# Nanobody variants against a bacterial SagB/ThcOx family dehydrogenase

Target, a SagB/ThcOx family dehydrogenase (possibly a single domain): MNYVPFRWPISEVVALEPGAAPHPVDLADLLSNRRSHRPGRTPSIEALGALLWQVARTLGIAPSPYGFELEQRPVPSAGAIHPIHVLLQEPGHDDWARYDGRSHRLERLVDQSCLSGLSHHAYKAAGTEVGTLLAFVAEPGRTDAKYEDSESLIWRDAGVLQGALCTVAPAMGLQVCLLGPTGEPWVSGLAEQGQLHGVGLARVVTLD

Starting nanobody, numbered sequentially along the chain: EVQLVESGGGLVQAGGSLRLSCVASGIPVSMLIVAWYRQPPGNERDWVATIDDDETYLADSVKGRFTVSRDNAKNTLYLQMNSLEPEDTATYYCWDLRNNIWGQGTLVTVSS

Co-folded model of the target and the binder:
Amino acid sequence: MNYVPFRWPISEVVALEPGAAPHPVDLADLLSNRRSHRPGRTPSIEALGALLWQVARTLGIAPSPYGFELEQRPVPSAGAIHPIHVLLQEPGHDDWARYDGRSHRLERLVDQSCLSGLSHHAYKAAGTEVGTLLAFVAEPGRTDAKYEDSESLIWRDAGVLQGALCTVAPAMGLQVCLLGPTGEPWVSGLAEQGQLHGVGLARVVTLD
Amino acid sequence: EVQLVESGGGLVQAGGSLRLSCVASGIPVSMLIVAWYRQPPGNERDWVATIDDDETYLADSVKGRFTVSRDNAKNTLYLQMNSLEPEDTATYYCWDLRNNIWGQGTLVTVSS
């Protein structure tokens, strides 16, 4: 099935650096010491960029008959489709930007008034306003181009990405804390009828 | 130990044909999303074709001349290249997209 991908309305871009590699760690110790919530400080954009470089960047592409390119990334996705977009707030900014893994940059969004209140909702769920926020946005049409009944695959992909972020972050001096809310109803307001929907929120802190 | 090994390259005159093979080991070829790439001498790798299950997709520059196929019994992918042009001269690679595994490549030289 040929699908026309959602076009993100972008006002400007912010280049990111690959940053420092993760610290060498014993994987068993990393997993045994994982925490869902920790106090910390708001991370730098450099630290956020380094985390996204390790977990979410595009490593390779292959054109496909589905109307978009399939991608190899550090984390897997059903059919190599990667329907989950990462939005984040830059430190010191109230606005949301989308991570572009192909160019390793942030894309500041033009029409995001529908997201007014999302940050407050997320920080309320977190119990703190320290840190910065991620929002995970599904584009189901990408997965629908190859698979019928794609919902379970989309939620699995969201969980894999979020789990990888939580696992890698401590090796980079960060903590990713998953929050209960999905980002609805704000995220659905970014696009027409079911093109996008929220599949998670997270808070990122720099560990002391 | 997943590996891909290309073969079938060689010297051919313009207008000729070659069939490249990509033999997979360590994983059934039916489970792969494979892209064929080529690297002309002194240039970057260019995408040639993708095969995902029974779906195939070809670069405009090779449509009508190249085809891709899979033989599950031999655990092998094929790139059939017909009506070869000097511009097709390159080292050809198969790439397992999901496992990020490249073959070592096979050289195709098309003389005029």

All structures were computer-generated, and their binding effects were predicted rather than measured.

## 1. I to D at position 33, A to W at position 35

Swapping I to D at position 33 and A to W at position 35 appeared highly detrimental to predicted binding. In CDR1, I33 had rested against target L70 and G79, while A35 had grazed target A62. The variant could not be placed reliably, perhaps because it put a charge beside a nonpolar patch and a large ring in a small space.

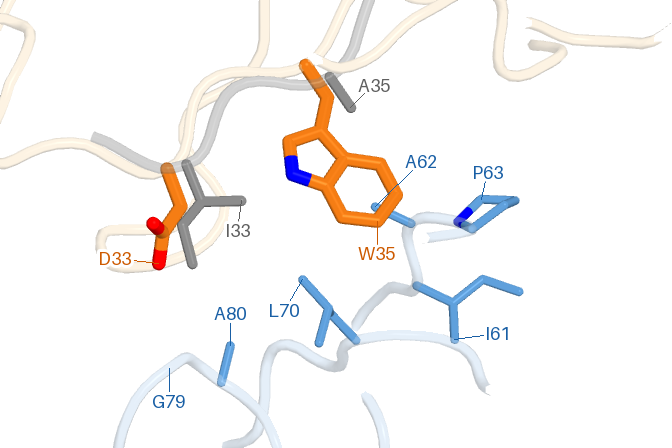
I to D at position 33 and A to W at position 35, overlaid on the earlier pose, with old side chains gray, new ones orange and target residues, including A62, L70 and G79, blue. Here and below, any dashes link polar atoms that lie close in one sampled model; the description keeps to bonds found in a majority of the models.

## 2. D to Y at position 52, W to Q at position 95

With D to Y at position 52 and W to Q at position 95, computed affinity declined sharply relative to the running best. D52 in CDR2 had formed a hydrogen bond with target Y66 and a salt bridge with target K146. W95 in CDR3 had covered target G60, I61 and Q72. No dependable binding arrangement emerged, which could reflect the lost charge, the lost indole ring or both.

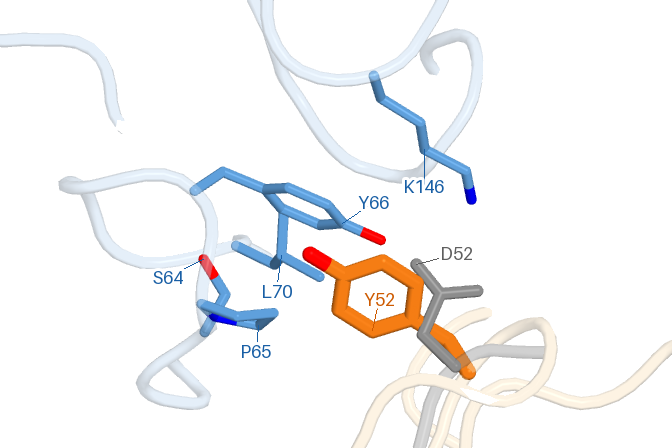
D to Y at position 52, overlaid on the earlier pose near target Y66 and K146.

## 3. Y to R at position 57, L to I at position 97

In the variant with Y to R at position 57 and L to I at position 97, the modelled interaction was strengthened, making it the running best. Y57 in CDR2 had lain along target P63, S64 and P65. R57 kept the latter two contacts and added a hydrogen bond to the S64 backbone.

In CDR3, I97 retained target A62 and L70 but lost E71 and Q72, while binder R98 gained contact with target G79. The new hydrogen bond may have helped, although neither swap was tested alone.

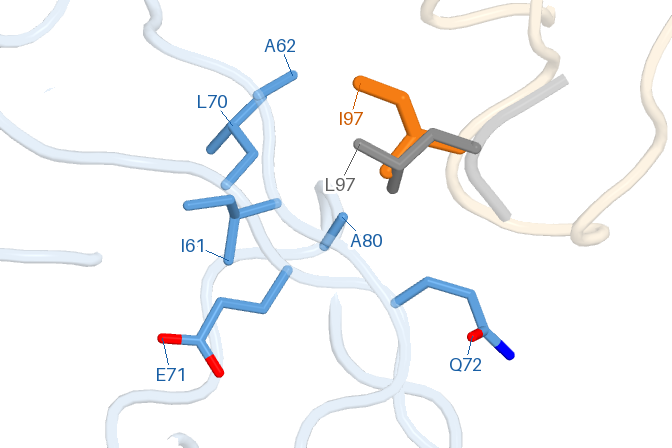
L to I at position 97, with target A62, L70, E71 and Q72.

## 4. A to Y at position 35, W to K at position 95

Swapping A to Y at position 35 and W to K at position 95 was predicted to be very damaging to binding. The small A35 had sat just within reach of target A62, and W95 had spanned target G60, I61 and Q72. The variant's placement was uncertain. Tyrosine may have crowded the target strand, and a flexible, charged lysine was probably a poor substitute for a flat ring.

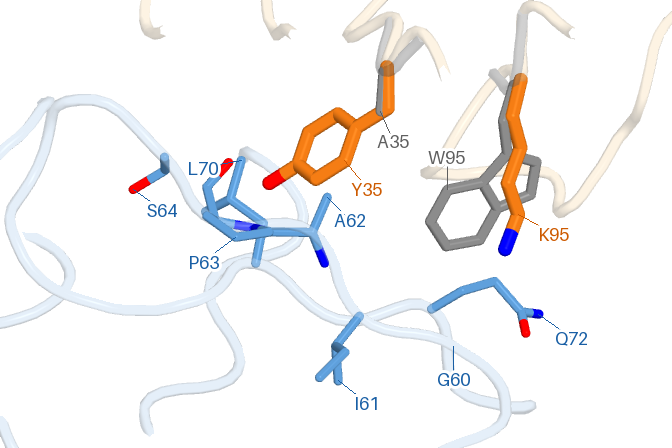
A to Y at position 35 and W to K at position 95, overlaid on the earlier pose near target G60, I61, A62 and Q72.

## 5. E to K at position 55

In silico, swapping E to K at position 55 improved affinity over the running best, and the swap was carried forward. This CDR2 residue had touched only target P65, whereas lysine reached Y66 as well. Its longer hydrocarbon stretch plausibly suited the two rings. The charge reversal may also have mattered, but no new salt bridge appeared.

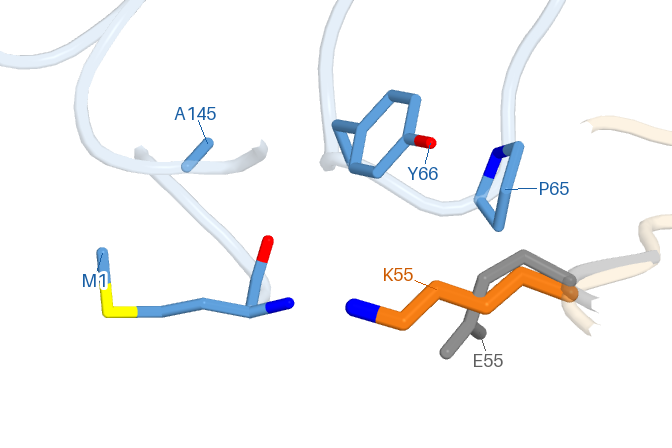
E to K at position 55, beside target P65 and Y66.

## 6. T to S at position 50, N to D at position 100

With T to S at position 50 and N to D at position 100, the predicted interaction was greatly weakened. S50 in CDR2 kept the hydrogen bond to the target P63 backbone, and D100 in CDR3 still met target Q72. Binder R57 lost target P65, while binder I33 and I97 picked up target L70. These modest shifts did not explain so large a drop. The missing threonine methyl or the added negative charge may have contributed.

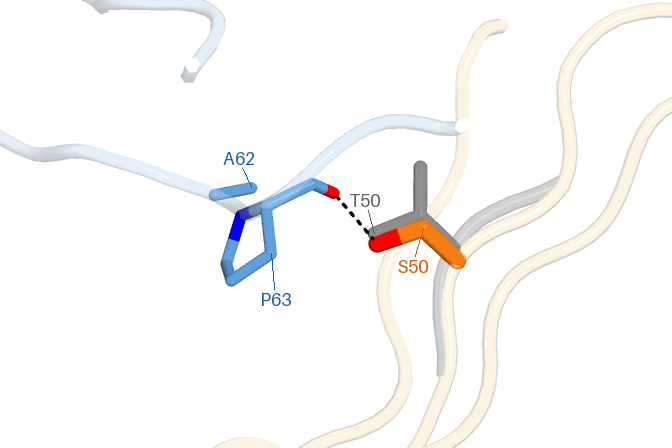
T to S at position 50, beside target A62 and P63.

## 7. T to G at position 56, N to S at position 100

Swapping T to G at position 56 and N to S at position 100 appeared inconsequential for predicted binding, so neither was kept. Position 56 in CDR2 only brushed target P65 before and after. S100 stayed against target Q72 and added a hydrogen bond to it. Elsewhere, contacts gained with target L70 and E71 may have offset those lost with target Y66 and A62.

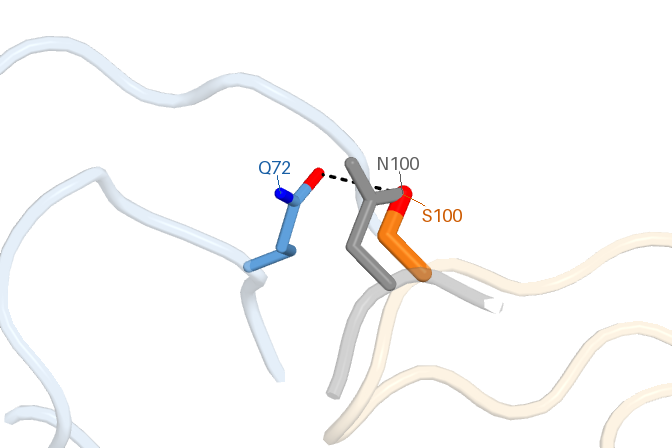
N to S at position 100, next to target Q72.

## 8. T to Y at position 50

With T to Y at position 50, computed affinity fell far below that of the running best. Threonine had hydrogen-bonded to the target P63 backbone, and tyrosine left the nanobody without a well-defined position. Both carry a hydroxyl, but tyrosine holds it much farther out on a bulky ring, suggesting that this site had little spare room.

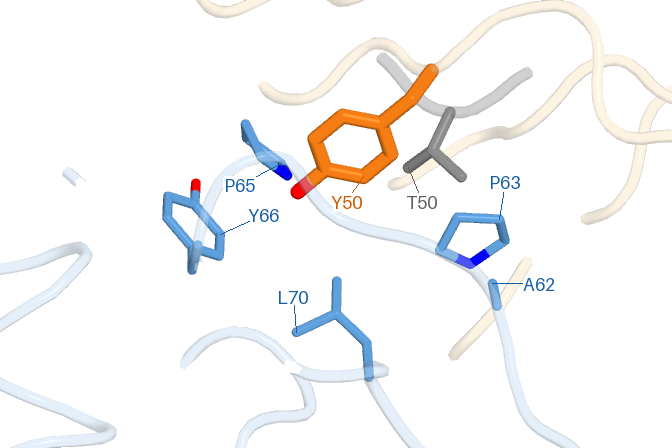
T to Y at position 50, with target A62, P63, P65, Y66 and L70.

## 9. T to W at position 50, I to Y at position 97

In the variant with T to W at position 50 and I to Y at position 97, the modelled interaction was severely weakened. T50 had bonded to the target P63 backbone and I97 had touched target A62. The new complex was too uncertain to interpret, though two large rings may have kept the binder from settling against this stretch.

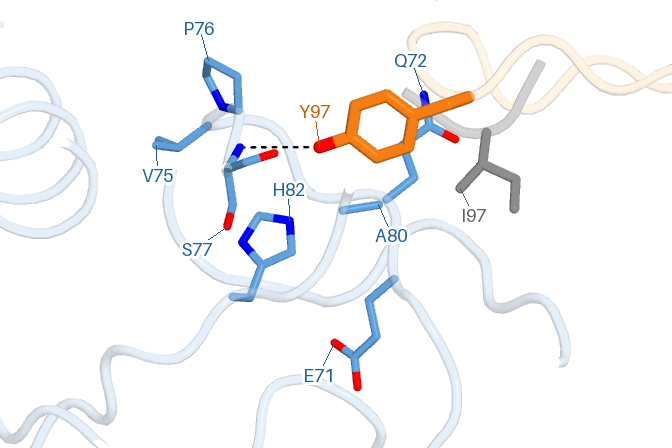
I to Y at position 97, with target E71, Q72, P76 and A80.

## 10. M to E at position 31

Swapping M to E at position 31 made no clear difference to predicted binding and was not retained. Neither side chain at this CDR1 position made lasting contact with the target, which probably explained why the added charge was tolerated.

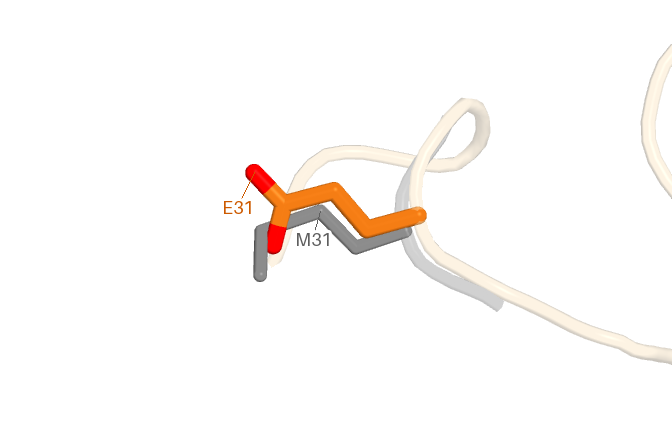
M to E at position 31, with no target residue near enough to show.

## 11. R to Y at position 98

In silico, the variant with R to Y at position 98 was on par with the running best, which stayed unchanged. Arginine had leaned against target G79 and A80, while tyrosine met target P76 instead. CDR3 seemed to have traded one hold on this loop for another of similar value.

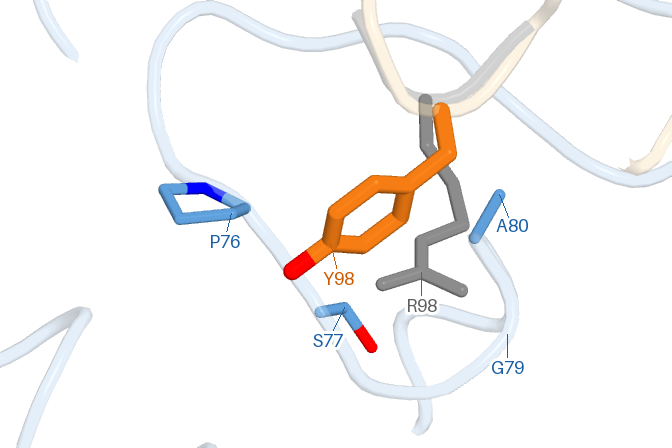
R to Y at position 98, near target P76, S77, G79 and A80.

## 12. T to P at position 50

With T to P at position 50, the predicted interaction was much weaker, and no trustworthy arrangement was found. Proline lacks the hydroxyl that could maintain threonine's hydrogen bond to the target P63 backbone. Its ring may also have distorted the binder's own strand.

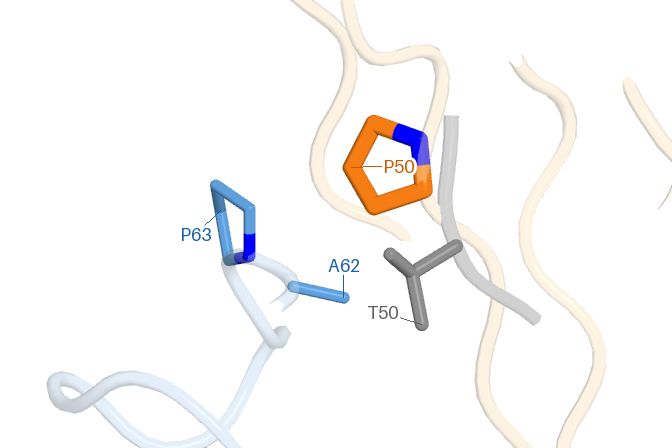
T to P at position 50, overlaid on the earlier pose beside target A62 and P63.

## 13. T to Y at position 50, I to N at position 97

Swapping T to Y at position 50 and I to N at position 97 appeared strongly detrimental to modelled binding. The old residues had engaged target P63 and A62, respectively, but the variant could not be positioned with confidence. Y50 alone had already caused a large loss, so the effect of a polar residue at 97 remained unknown.

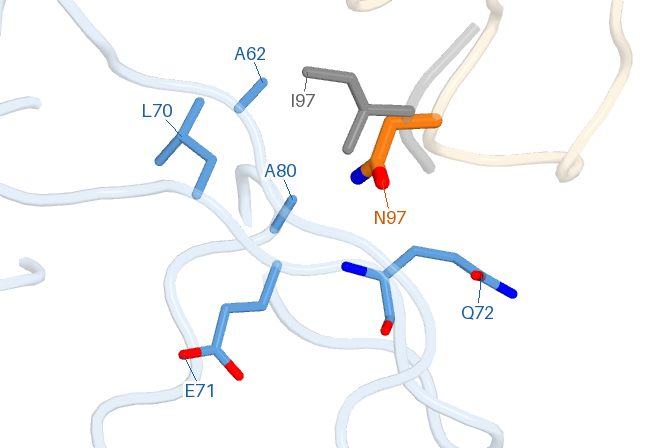
I to N at position 97, overlaid on the earlier pose near target A62, L70, E71 and Q72.

## 14. W to F at position 95

With W to F at position 95, computed affinity declined relative to the running best. Tryptophan had covered target G60, I61 and Q72, whereas the smaller phenylalanine only skimmed I61. Binder I33 and I97 gained contact with target L70, and binder T50 with target S64, without making up the difference. Ring size therefore seemed to matter, beyond aromatic character alone.

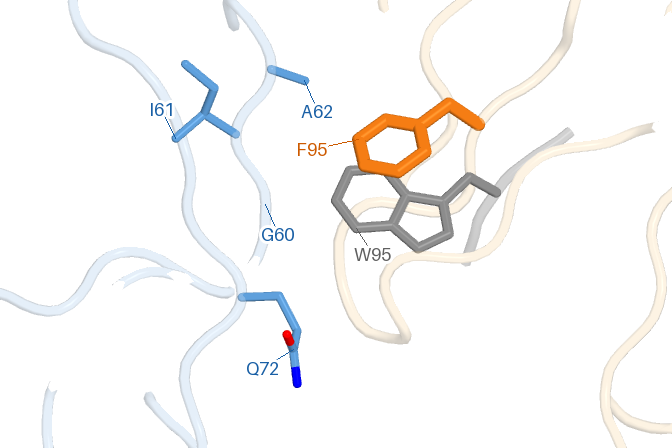
W to F at position 95, with target G60, I61, A62 and Q72.

## 15. R to V at position 57, R to L at position 98

In the variant with R to V at position 57 and R to L at position 98, the predicted interaction was strengthened, and both swaps were kept. V57 stayed against target S64 and P65 but gave up P63 and the backbone hydrogen bond, so that bond was evidently dispensable. L98 retained target G79 and A80. Binder I33 gained target L70, and binder I97 shifted from target A62 to L70 and E71.

Shorter nonpolar side chains may have suited these uncharged patches better than arginines, though neither swap could be credited separately.

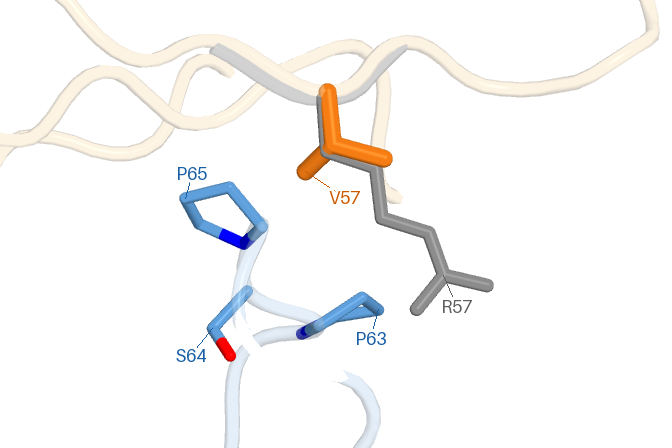
R to V at position 57, along target P63, S64 and P65.

## Final design and what the target favored

The overall best was variant 15, with far better predicted binding than the start. Its net swaps were E to K at position 55, Y to V at position 57, L to I at position 97 and R to L at position 98.

Final sequence: EVQLVESGGGLVQAGGSLRLSCVASGIPVSMLIVAWYRQPPGNERDWVATIDDDKTVLADSVKGRFTVSRDNAKNTLYLQMNSLEPEDTATYYCWDILNNIWGQGTLVTVSS

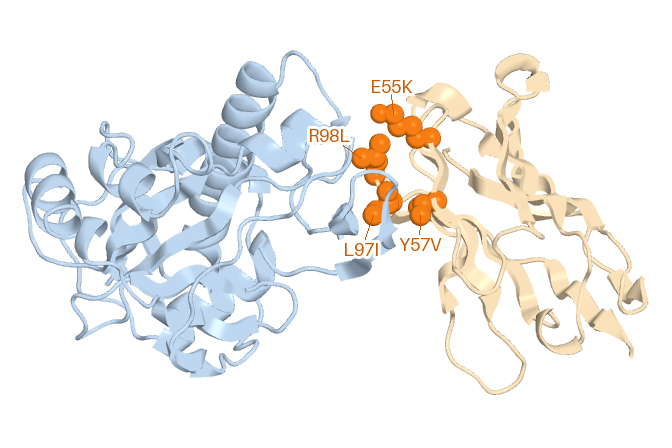
The final complex, with the target pale blue, the binder pale orange and side chains that differ from the start as orange spheres.

The predictions favored keeping a large tryptophan ring at binder position 95 over target G60, I61 and Q72, and a compact threonine at 50 bonded to the target P63 backbone. Framework Y37 bonded to the target I61 backbone and W47 met target P63, though neither was varied. Nonpolar I33 against target L70 and acidic D52 against target Y66 and K146 also looked worth keeping, but were changed only in paired swaps.

Around this core, the predictions favored lysine at binder position 55 beside target P65 and Y66, and aliphatic side chains at 57, 97 and 98. They argued against bulky rings or proline at 50 and a smaller ring at 95. Less certainly, because the evidence came from pairs, they disfavored large aromatics at 35 and the combination of serine at 50 with aspartate at 100.